An aspartate flanked by a leucine and an isoleucine puts a negative charge in the middle of a hydrophobic stretch of this helical site. The target is a P-II family nitrogen regulator from Planctomycetales, and the binder is a nanobody. All structures and outcomes here are computed predictions, with no experimental check.

Target sequence: MSDSSERFTLFVIILNQPDLLDDVLTGFLDIGVQGATVLESRGMGQIIRQEMPIFAGLAGMFGENTGSRMIFSVMPEGLAESVFKLVDEVAQQVNSPGAAVCFTLPVDQFRLPKR

Starting nanobody: QVQLVESGGGLVQAGDSLRLSCAASGRPVILRSMAWFRQAPGKEREFVAAIIWIVEKTYYADSVRGRFTISKDNAKNTVNLRMNSLKSEDTAIYYCAAAGRKLEFDAYDPDDYQYWGQGTQVTVSS

Folding the sequences together gives this model.
């Protein structure tokens, strides 16, 4: 059992199809990811489609005001491969390029408020 | 729609082994878990074994622990149940079940599985 230098990573997922959020969150629970923050967001392509008249009708055909979700979680580095696999499975579900994009960043220090 | 097809059932003698397989097919659905349940004549359907898809964590009913092994095929949406040291009490129709990804999920509860196979008969003669 390791009791010291556990490395952490910041895992970021951008979901361009918010309907997939429950799929990601249940996968997190199963993998053992202990927490995540979810932000409502809009990607550049979504903004362009909503703000330009010629594209406005098309946005309604595929889901009005759907937006995107940005999910991020600090997690032990060892979980990252499972989370990448999860995102691959989720993205394949919808057969749409760019349905989900993810990456990690190294975390220098991770501290939880404690005594 | 996810379709589940079981195979591998049959008539065997007490002490024998059998291997059941269940293939999931149809439109892509992200699975959270696949499981085996069984139902003997005159009894309620009971949990046998389950596997959580992404992490391959397994669960077993007490009556089969140590004798049955659930596993998945890494290359396919297929789950297997290897049943060793079979007893007459194991005689039942064995059903494959699958759950989609929903936040509320109890691996032991048949009501939490949305997709079911037609079942395959296992008969263990004494």
């Amino acid at each position: 059992m390791s009791d010291s230098s556990e490395r952490f990573t910041l895992f970021v997922i951008i979901l361009n199809q918010p309907d997939l959020l429950d799929d990601v969150l249940t996968g997190f629970l199963d993998i053992g990811v202990q927490g995540a923050t979810v932000l409502e967001s809009r990607g550049m392509g979504q903004i362009i489609r909503q703000e330009m008249p010629i594209f406005a009708g098309l946005a309604g055909m595929f889901g009005e005001n759907t937006g995107s979700r940005m999910i991020f979680s600090v997690m032990p580095e060892g979980l990252a491969e499972s989370v990448f696999k999860l995102v691959d499975e989720v993205a394949q579900q919808v057969n749409s390029p760019g349905a989900a994009v993810c990456f990690t960043l190294p975390v220098d220090q991770f501290r939880l408020p404690k005594r | 729609q996810v379709q589940l097809v079981e195979s591998g059932g049959g008539l065997v003698q007490a002490g024998d082994s059998l291997r059941l397989s269940c293939a999931a097919s149809g439109r892509p659905v992200i699975l959270r878990s696949m499981a085996w349940f069984r139902q003997a004549p005159g009894k309620e359907r009971e949990f046998v074994a389950a596997i959580i898809w992404i992490v391959e964590k397994t669960y077993y009913a007490d009556s089969v622990r140590g004798r049955f092994t659930i596993s998945k095929d890494n290359a396919k949406n297929t789950v297997n149940l290897r049943m060793n040291s079979l007893k007459s009490e194991d005689t039942a129709i064995y059903y494959c079940a699958a759950a989609g990804r929903k936040l509320e999920f109890d691996a032991y509860d048949p009501d939490d599985y949305q997709y079911w196979g037609q079942g395959t008969q296992v008969t263990v003669s004494s």

Numbering is sequential along each chain and follows no antibody scheme, which makes that aspartate target D30. The site spans two helical stretches of the target, D22 to I31 and S82 to Q93, and all three of the nanobody's CDR loops reach it. Every swap is in the binder, and each mutant is made from the best design so far.

## R32I+L103V

Binder R32, in CDR1, lies against target T26 and forms a salt bridge with D30, while binder L103, in CDR3, rests on target L25 and T26. As a variant of the starting design, R32I+L103V is predicted to be a weaker binder. The mutant has no reliable placement on the target. Losing the charge pair or shortening the leucine could each be responsible.

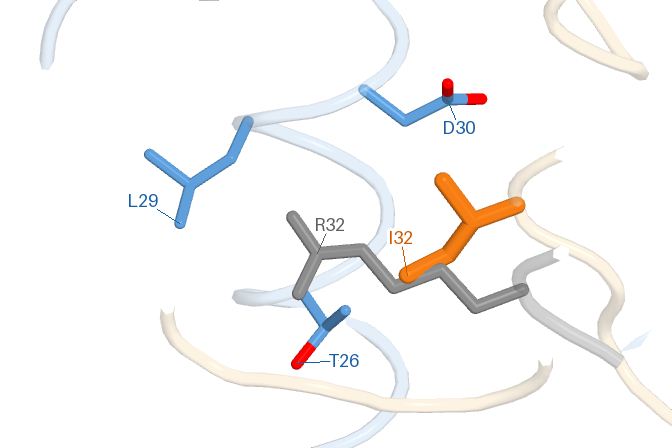
R32I beside target T26, L29 and D30, with the old side chain gray, the new one orange and target residues blue. Each close-up shows one of several predicted models, with close polar atoms joined by dashes; a bond that most other predictions lack is treated as absent in the text.

## V29Q

Binder V29, in CDR1, has no consistent contact with the target. The modeled complex suggests that V29Q leaves binding about the same. The longer glutamine reaches target Q93, while binder I30 loses its contact with target D23. The gain and loss may offset each other, and the swap is not kept.

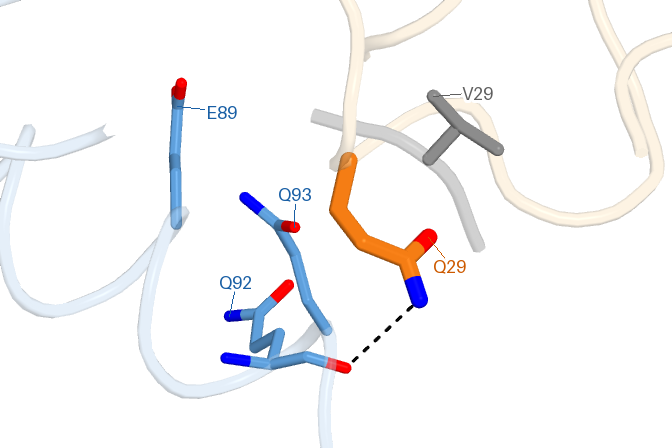
V29Q near target E89, Q92 and Q93, with the old binder laid onto the new pose.

## R32N

This swap replaces only the arginine that meets target T26 and D30. Its predicted effect on affinity is detrimental, and no convincing bound arrangement emerges. Asparagine is polar but short and neutral, so the position probably depends on arginine's reach, its charge or both.

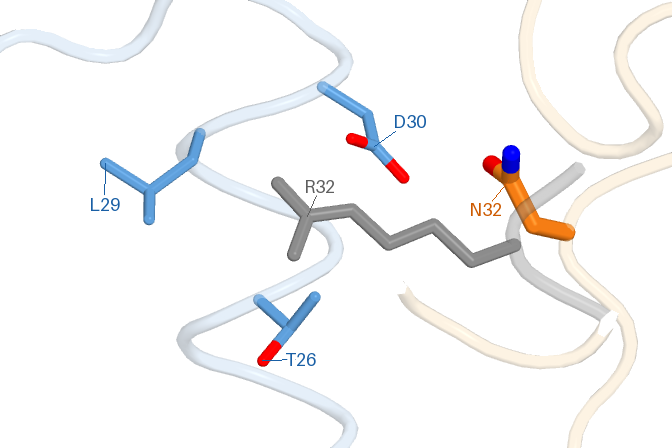
R32N beside target T26, L29 and D30.

## R32Q+K102L

Glutamine replaces the arginine paired with target D30, and leucine replaces a CDR3 lysine that only grazes target T26. Where R32Q+K102L is made, predicted affinity slips, and the docking is too uncertain to give new contacts. The mutant gives up two positive charges facing an acidic helix. The missing salt bridge is a likely cause, though the share of K102L is unknown.

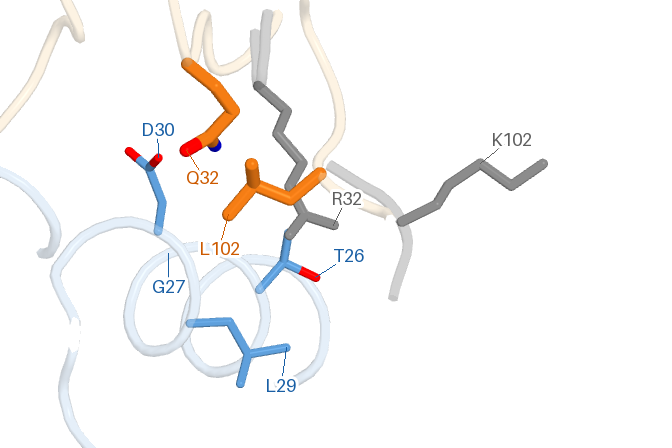
R32Q+K102L with target T26, G27, L29 and D30.

## I54P+L103F

Binder I54, in CDR2, sits against target K85 and L86, and binder L103 covers target L25 and T26. The I54P+L103F mutant is expected to bind more weakly than the starting design, and its position on the target is unresolved. Proline could distort CDR2 and remove isoleucine's packing, but this pair alone cannot assign the loss to either swap.

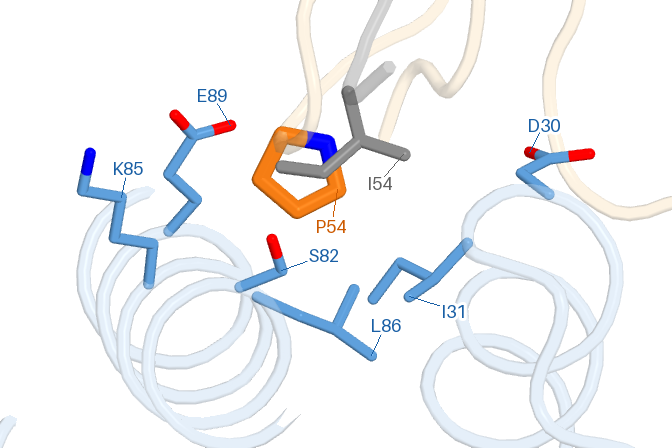
I54P among target D30, I31, S82, K85, L86 and E89.

## R32I+L103R

Here the arginine facing target D30 becomes isoleucine, and a new arginine replaces the leucine on target L25 and T26. Modeling suggests that R32I+L103R loosens binding, with no dependable complex to inspect. Net charge is unchanged, which hints that where a charge sits matters more than the total. Lost leucine packing may also contribute.

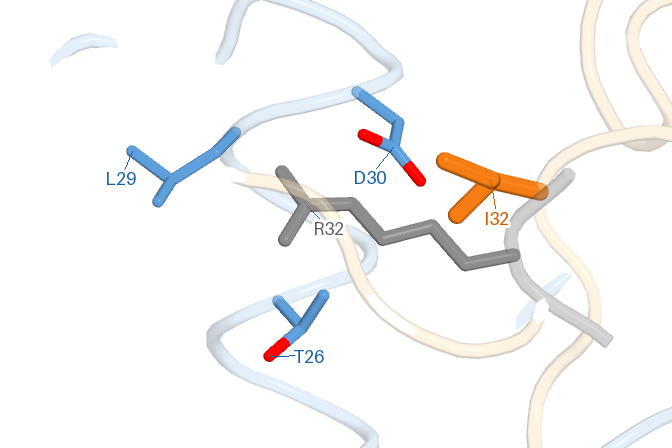
R32I next to target T26, L29 and D30.

## K102R+L103E

Both swaps fall in CDR3, where K102 brushes target T26 and L103 leans on target L25 and T26. The expected effect on affinity is unfavorable, and the mutant finds no clear pose. Lysine to arginine is conservative, so suspicion falls on the glutamate, which would bring a negative charge to a largely nonpolar patch near target D22.

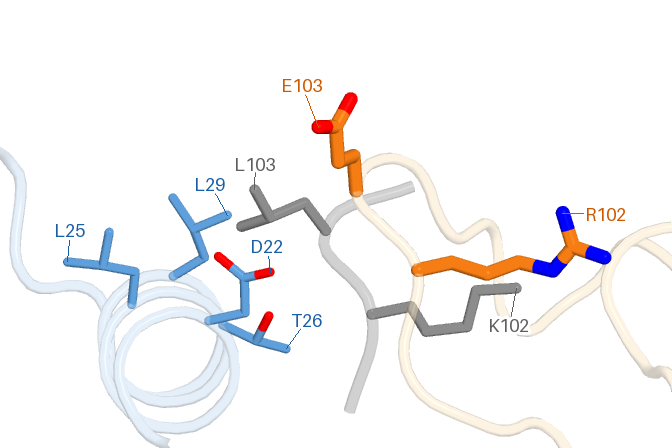
K102R+L103E with target D22, L25, T26 and L29.

## R32K+I54Y

Lysine replaces the arginine bridging to target D30, and tyrosine replaces the isoleucine on target K85 and L86. With R32K+I54Y, computed affinity drops, and no trustworthy contacts can be read. Keeping a positive charge at binder position 32 is not enough in this pair. Lysine may lack arginine's hydrogen-bonding geometry, or the tyrosine may crowd the helices.

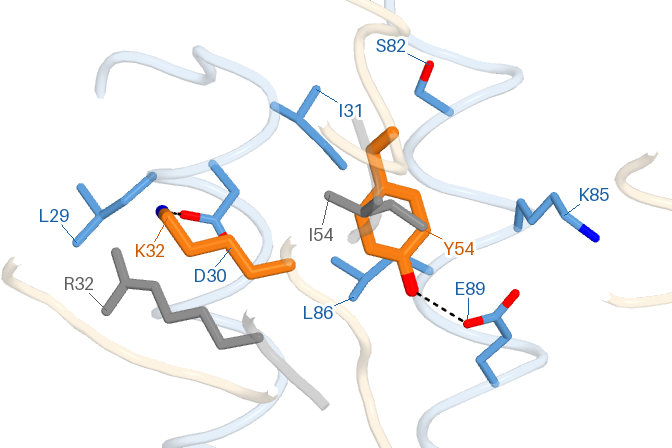
R32K+I54Y with target residues including D30, I31, K85 and L86.

## I30V+E104R

Binder I30, in CDR1, touches target D23, V90 and Q93, whereas binder E104, in CDR3, has no lasting contact. I30V+E104R is predicted to bind about as well as the starting design. Valine keeps the same partners and adds a backbone hydrogen bond to target Q93, and the new arginine stays unengaged. Such similar packing plausibly explains the similar result, and neither swap is carried forward.

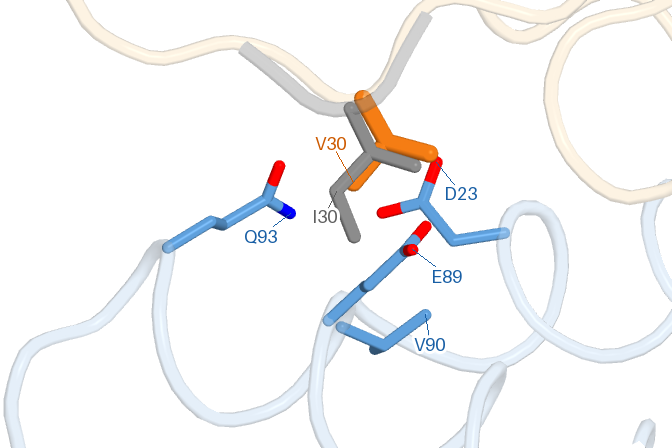
I30V beside target D23, E89, V90 and Q93.

## I52K+L103E

Binder I52, in CDR2, lies against target D30, and binder L103 against target L25 and T26. The computation suggests that I52K+L103E weakens binding, and it cannot place the nanobody with confidence. Although lysine could in principle pair with the aspartate, both swaps put charges where hydrocarbon packed, and stripping water from them is probably costly.

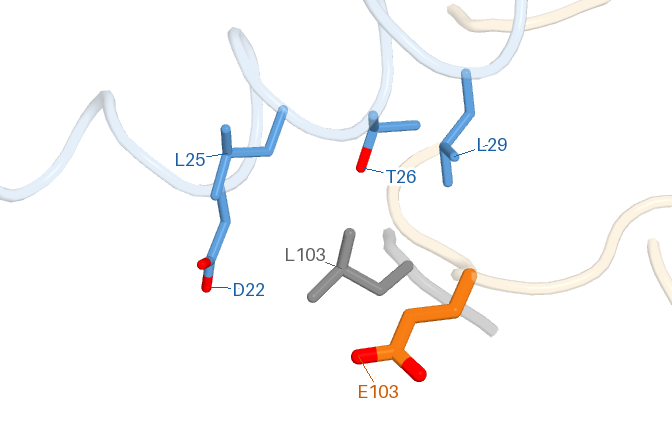
L103E beside target D22, L25, T26 and L29.

## I30Y+L103F

Aromatic rings replace the isoleucine on target D23, V90 and Q93 and the leucine on target L25 and T26. The predicted effect on affinity is beneficial, and this mutant becomes the best design so far.

Binder Y30 keeps target D23 and V90 and trades Q93 for L86. Binder F103 retains the leucine's partners and extends to target D22 and L29. Elsewhere, binder R101 gains a salt bridge with target D23, and binder V55 loses touch with target D30. Larger rings seem to cover the helices more fully, though neither swap can take sole credit. Since phenylalanine is accommodated here, proline looks the likelier problem in I54P+L103F.

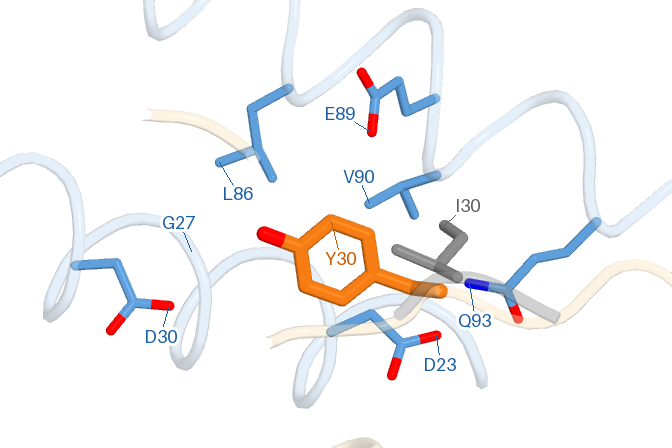
I30Y among target residues including D23, G27, L86, V90 and Q93.

## V55Y+K102N

Binder V55, in CDR2, now rests on target I31 alone, and binder K102 makes glancing contact with target T26. Where V55Y+K102N is made, predicted affinity falls sharply, and no credible bound pose remains. Tyrosine may be too large for the valine's space, and losing lysine may reduce attraction to the acidic helix. The two effects cannot be separated.

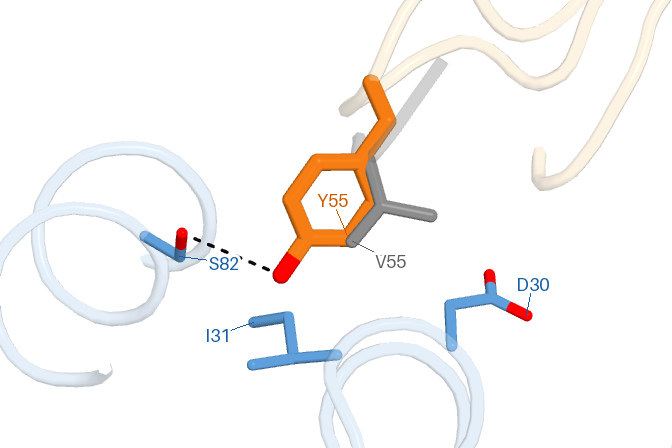
V55Y beside target D30, I31 and S82.

## A107P

Binder A107 lies in CDR3 and makes no stable contact with the target. As a variant of the best design so far, A107P is predicted to be a stronger binder, and it is kept. Proline makes no stable contact either, but binder R27 now meets target Q93 and binder R101 meets target D22. The benefit appears indirect, perhaps because proline restricts the loop to a shape that suits the site.

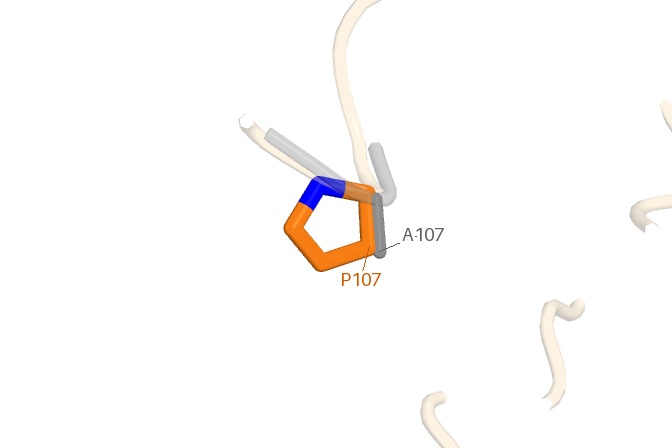
A107P, with no target residue close enough to be drawn.

## Y30I

In the best design so far, binder Y30 touches target D23, T26, G27, L86 and V90 and hydrogen bonds to target D30. The modeled complex suggests that restoring isoleucine loosens binding, so tyrosine stays.

Isoleucine returns to target D23, V90 and Q93. Binder R27 loses target Q93, binder R32 loses target T26, and binder R101 loses a hydrogen bond to the backbone of target D19. This single swap isolates the tyrosine's value. Its ring probably fills the space over the small target G27, while its hydroxyl offers a bond that isoleucine cannot make.

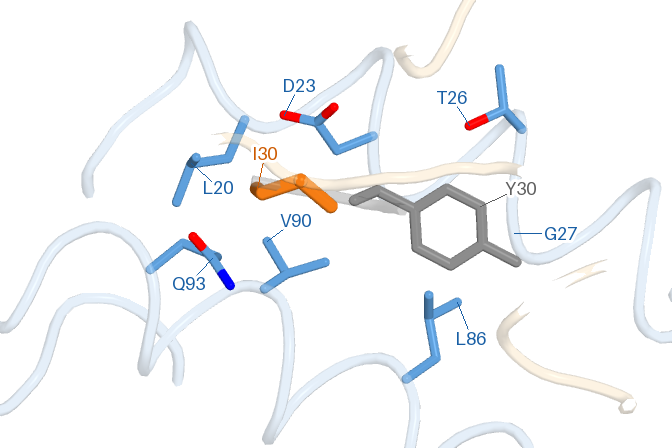
Y30I among target residues including D23, T26, G27, L86 and V90.

## R32T+I54P

Binder R32 still holds target T26 and D30, and binder I54 now nestles among target I31, K85, L86 and E89. The expected effect of R32T+I54P on affinity is strongly detrimental, leaving no well-defined complex. Threonine cannot form the salt bridge and proline likely disturbs CDR2 packing, so the mutant may lose its hold on both helices at once.

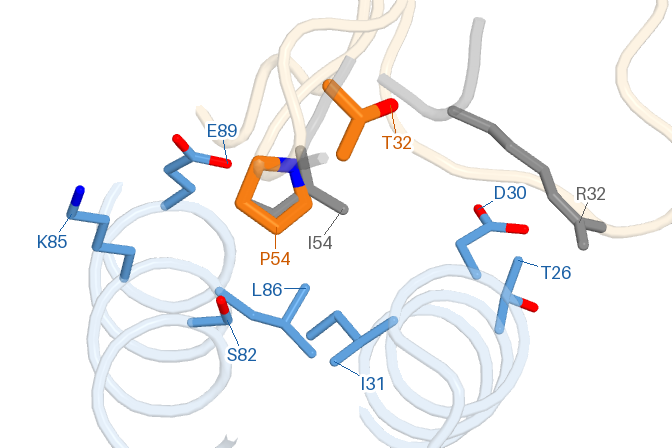
R32T+I54P with target residues including T26, D30, I31, K85 and L86.

## V29F+F103Q

Binder V29 has by now settled against target D23, V90, Q93 and V94, and binder F103 covers target D22, L25, T26 and L29. With V29F+F103Q, modeled affinity drops steeply. Binder F29 only skims target D23 and Q93, binder Q103 has no persistent contact, and binder R101 loses its hydrogen bond to the target D19 backbone. The ring may not fit where valine did, and glutamine seems a poor substitute on the leucine patch.

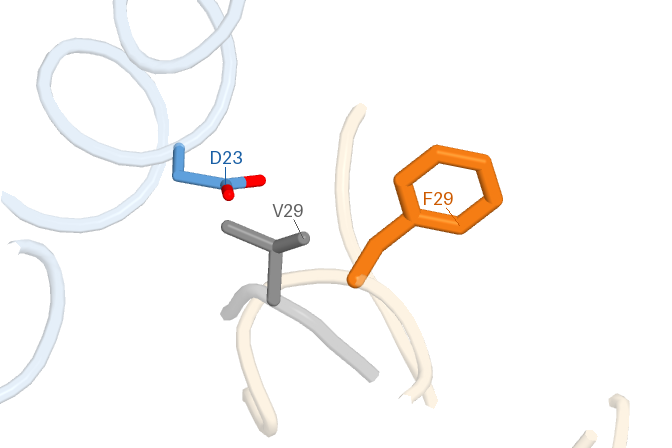
V29F near target D23, with the old binder laid onto the new pose.

## M34I+G100V

Neither binder M34, in CDR1, nor binder G100, in CDR3, is in regular contact with the target. M34I+G100V is predicted to be a stronger binder than the best design so far, and both swaps are kept.

The new side chains also stay off the target, but nearby contacts shift. Binder K102 now lies against target D22 and forms a salt bridge with D23, and binder F103 gains a backbone hydrogen bond to target T26. Binder R101 gives up target D19 and D22, and binder R27 gives up target Q93. The two β-branched residues may reshape the loops from within, though their separate roles are unknown.

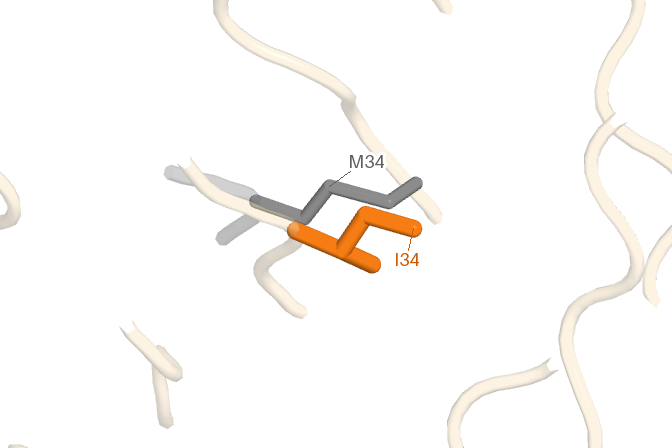
M34I, with no target residue near enough to be shown.

## What the predictions favor

The best design overall is I30Y+M34I+G100V+L103F+A107P. It is predicted to bind far better than the starting nanobody, although confidence in its modeled interface is only moderate.

Final nanobody: QVQLVESGGGLVQAGDSLRLSCAASGRPVYLRSIAWFRQAPGKEREFVAAIIWIVEKTYYADSVRGRFTISKDNAKNTVNLRMNSLKSEDTAIYYCAAAVRKFEFDPYDPDDYQYWGQGTQVTVSS

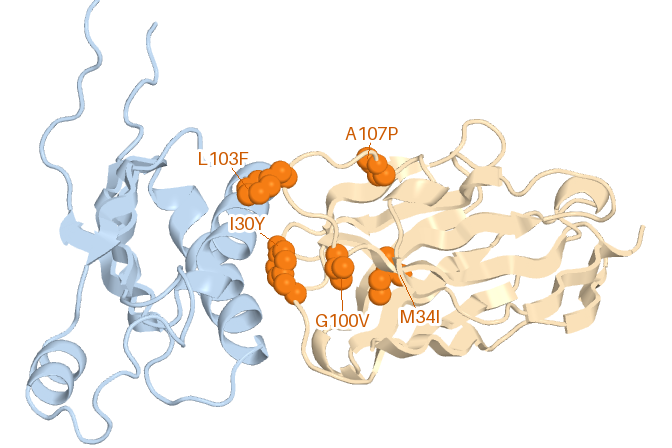
The whole final complex, with the target pale blue, the binder pale orange and side chains that differ from the start as orange spheres.

The predictions favor arginine at binder position 32, paired with target D30. Every mutant replacing it fares worse, although only R32N tests it alone. They also favor tyrosine at binder position 30, spanning target D23, L86, E89 and V90, and a large hydrophobic residue such as phenylalanine at 103, over target D22 and L29.

In CDR2, the favored design keeps aliphatic I52, I54 and V55 against target D30, I31, K85 and L86, with binder W53 hydrogen bonding to target E89. In CDR3, a basic residue meets target D23, a role that K102 finally fills. Positions away from the target are worth attention too, with proline favored at 107 and the pair I34 and V100 favored together.

The predictions argue against charged or polar residues at binder position 103, lysine at 52, proline at 54, and bulky rings at 29, 54 or 55. Each of these cautions comes from double mutants, so they are less certain than the preferences for binder R32, Y30 and P107.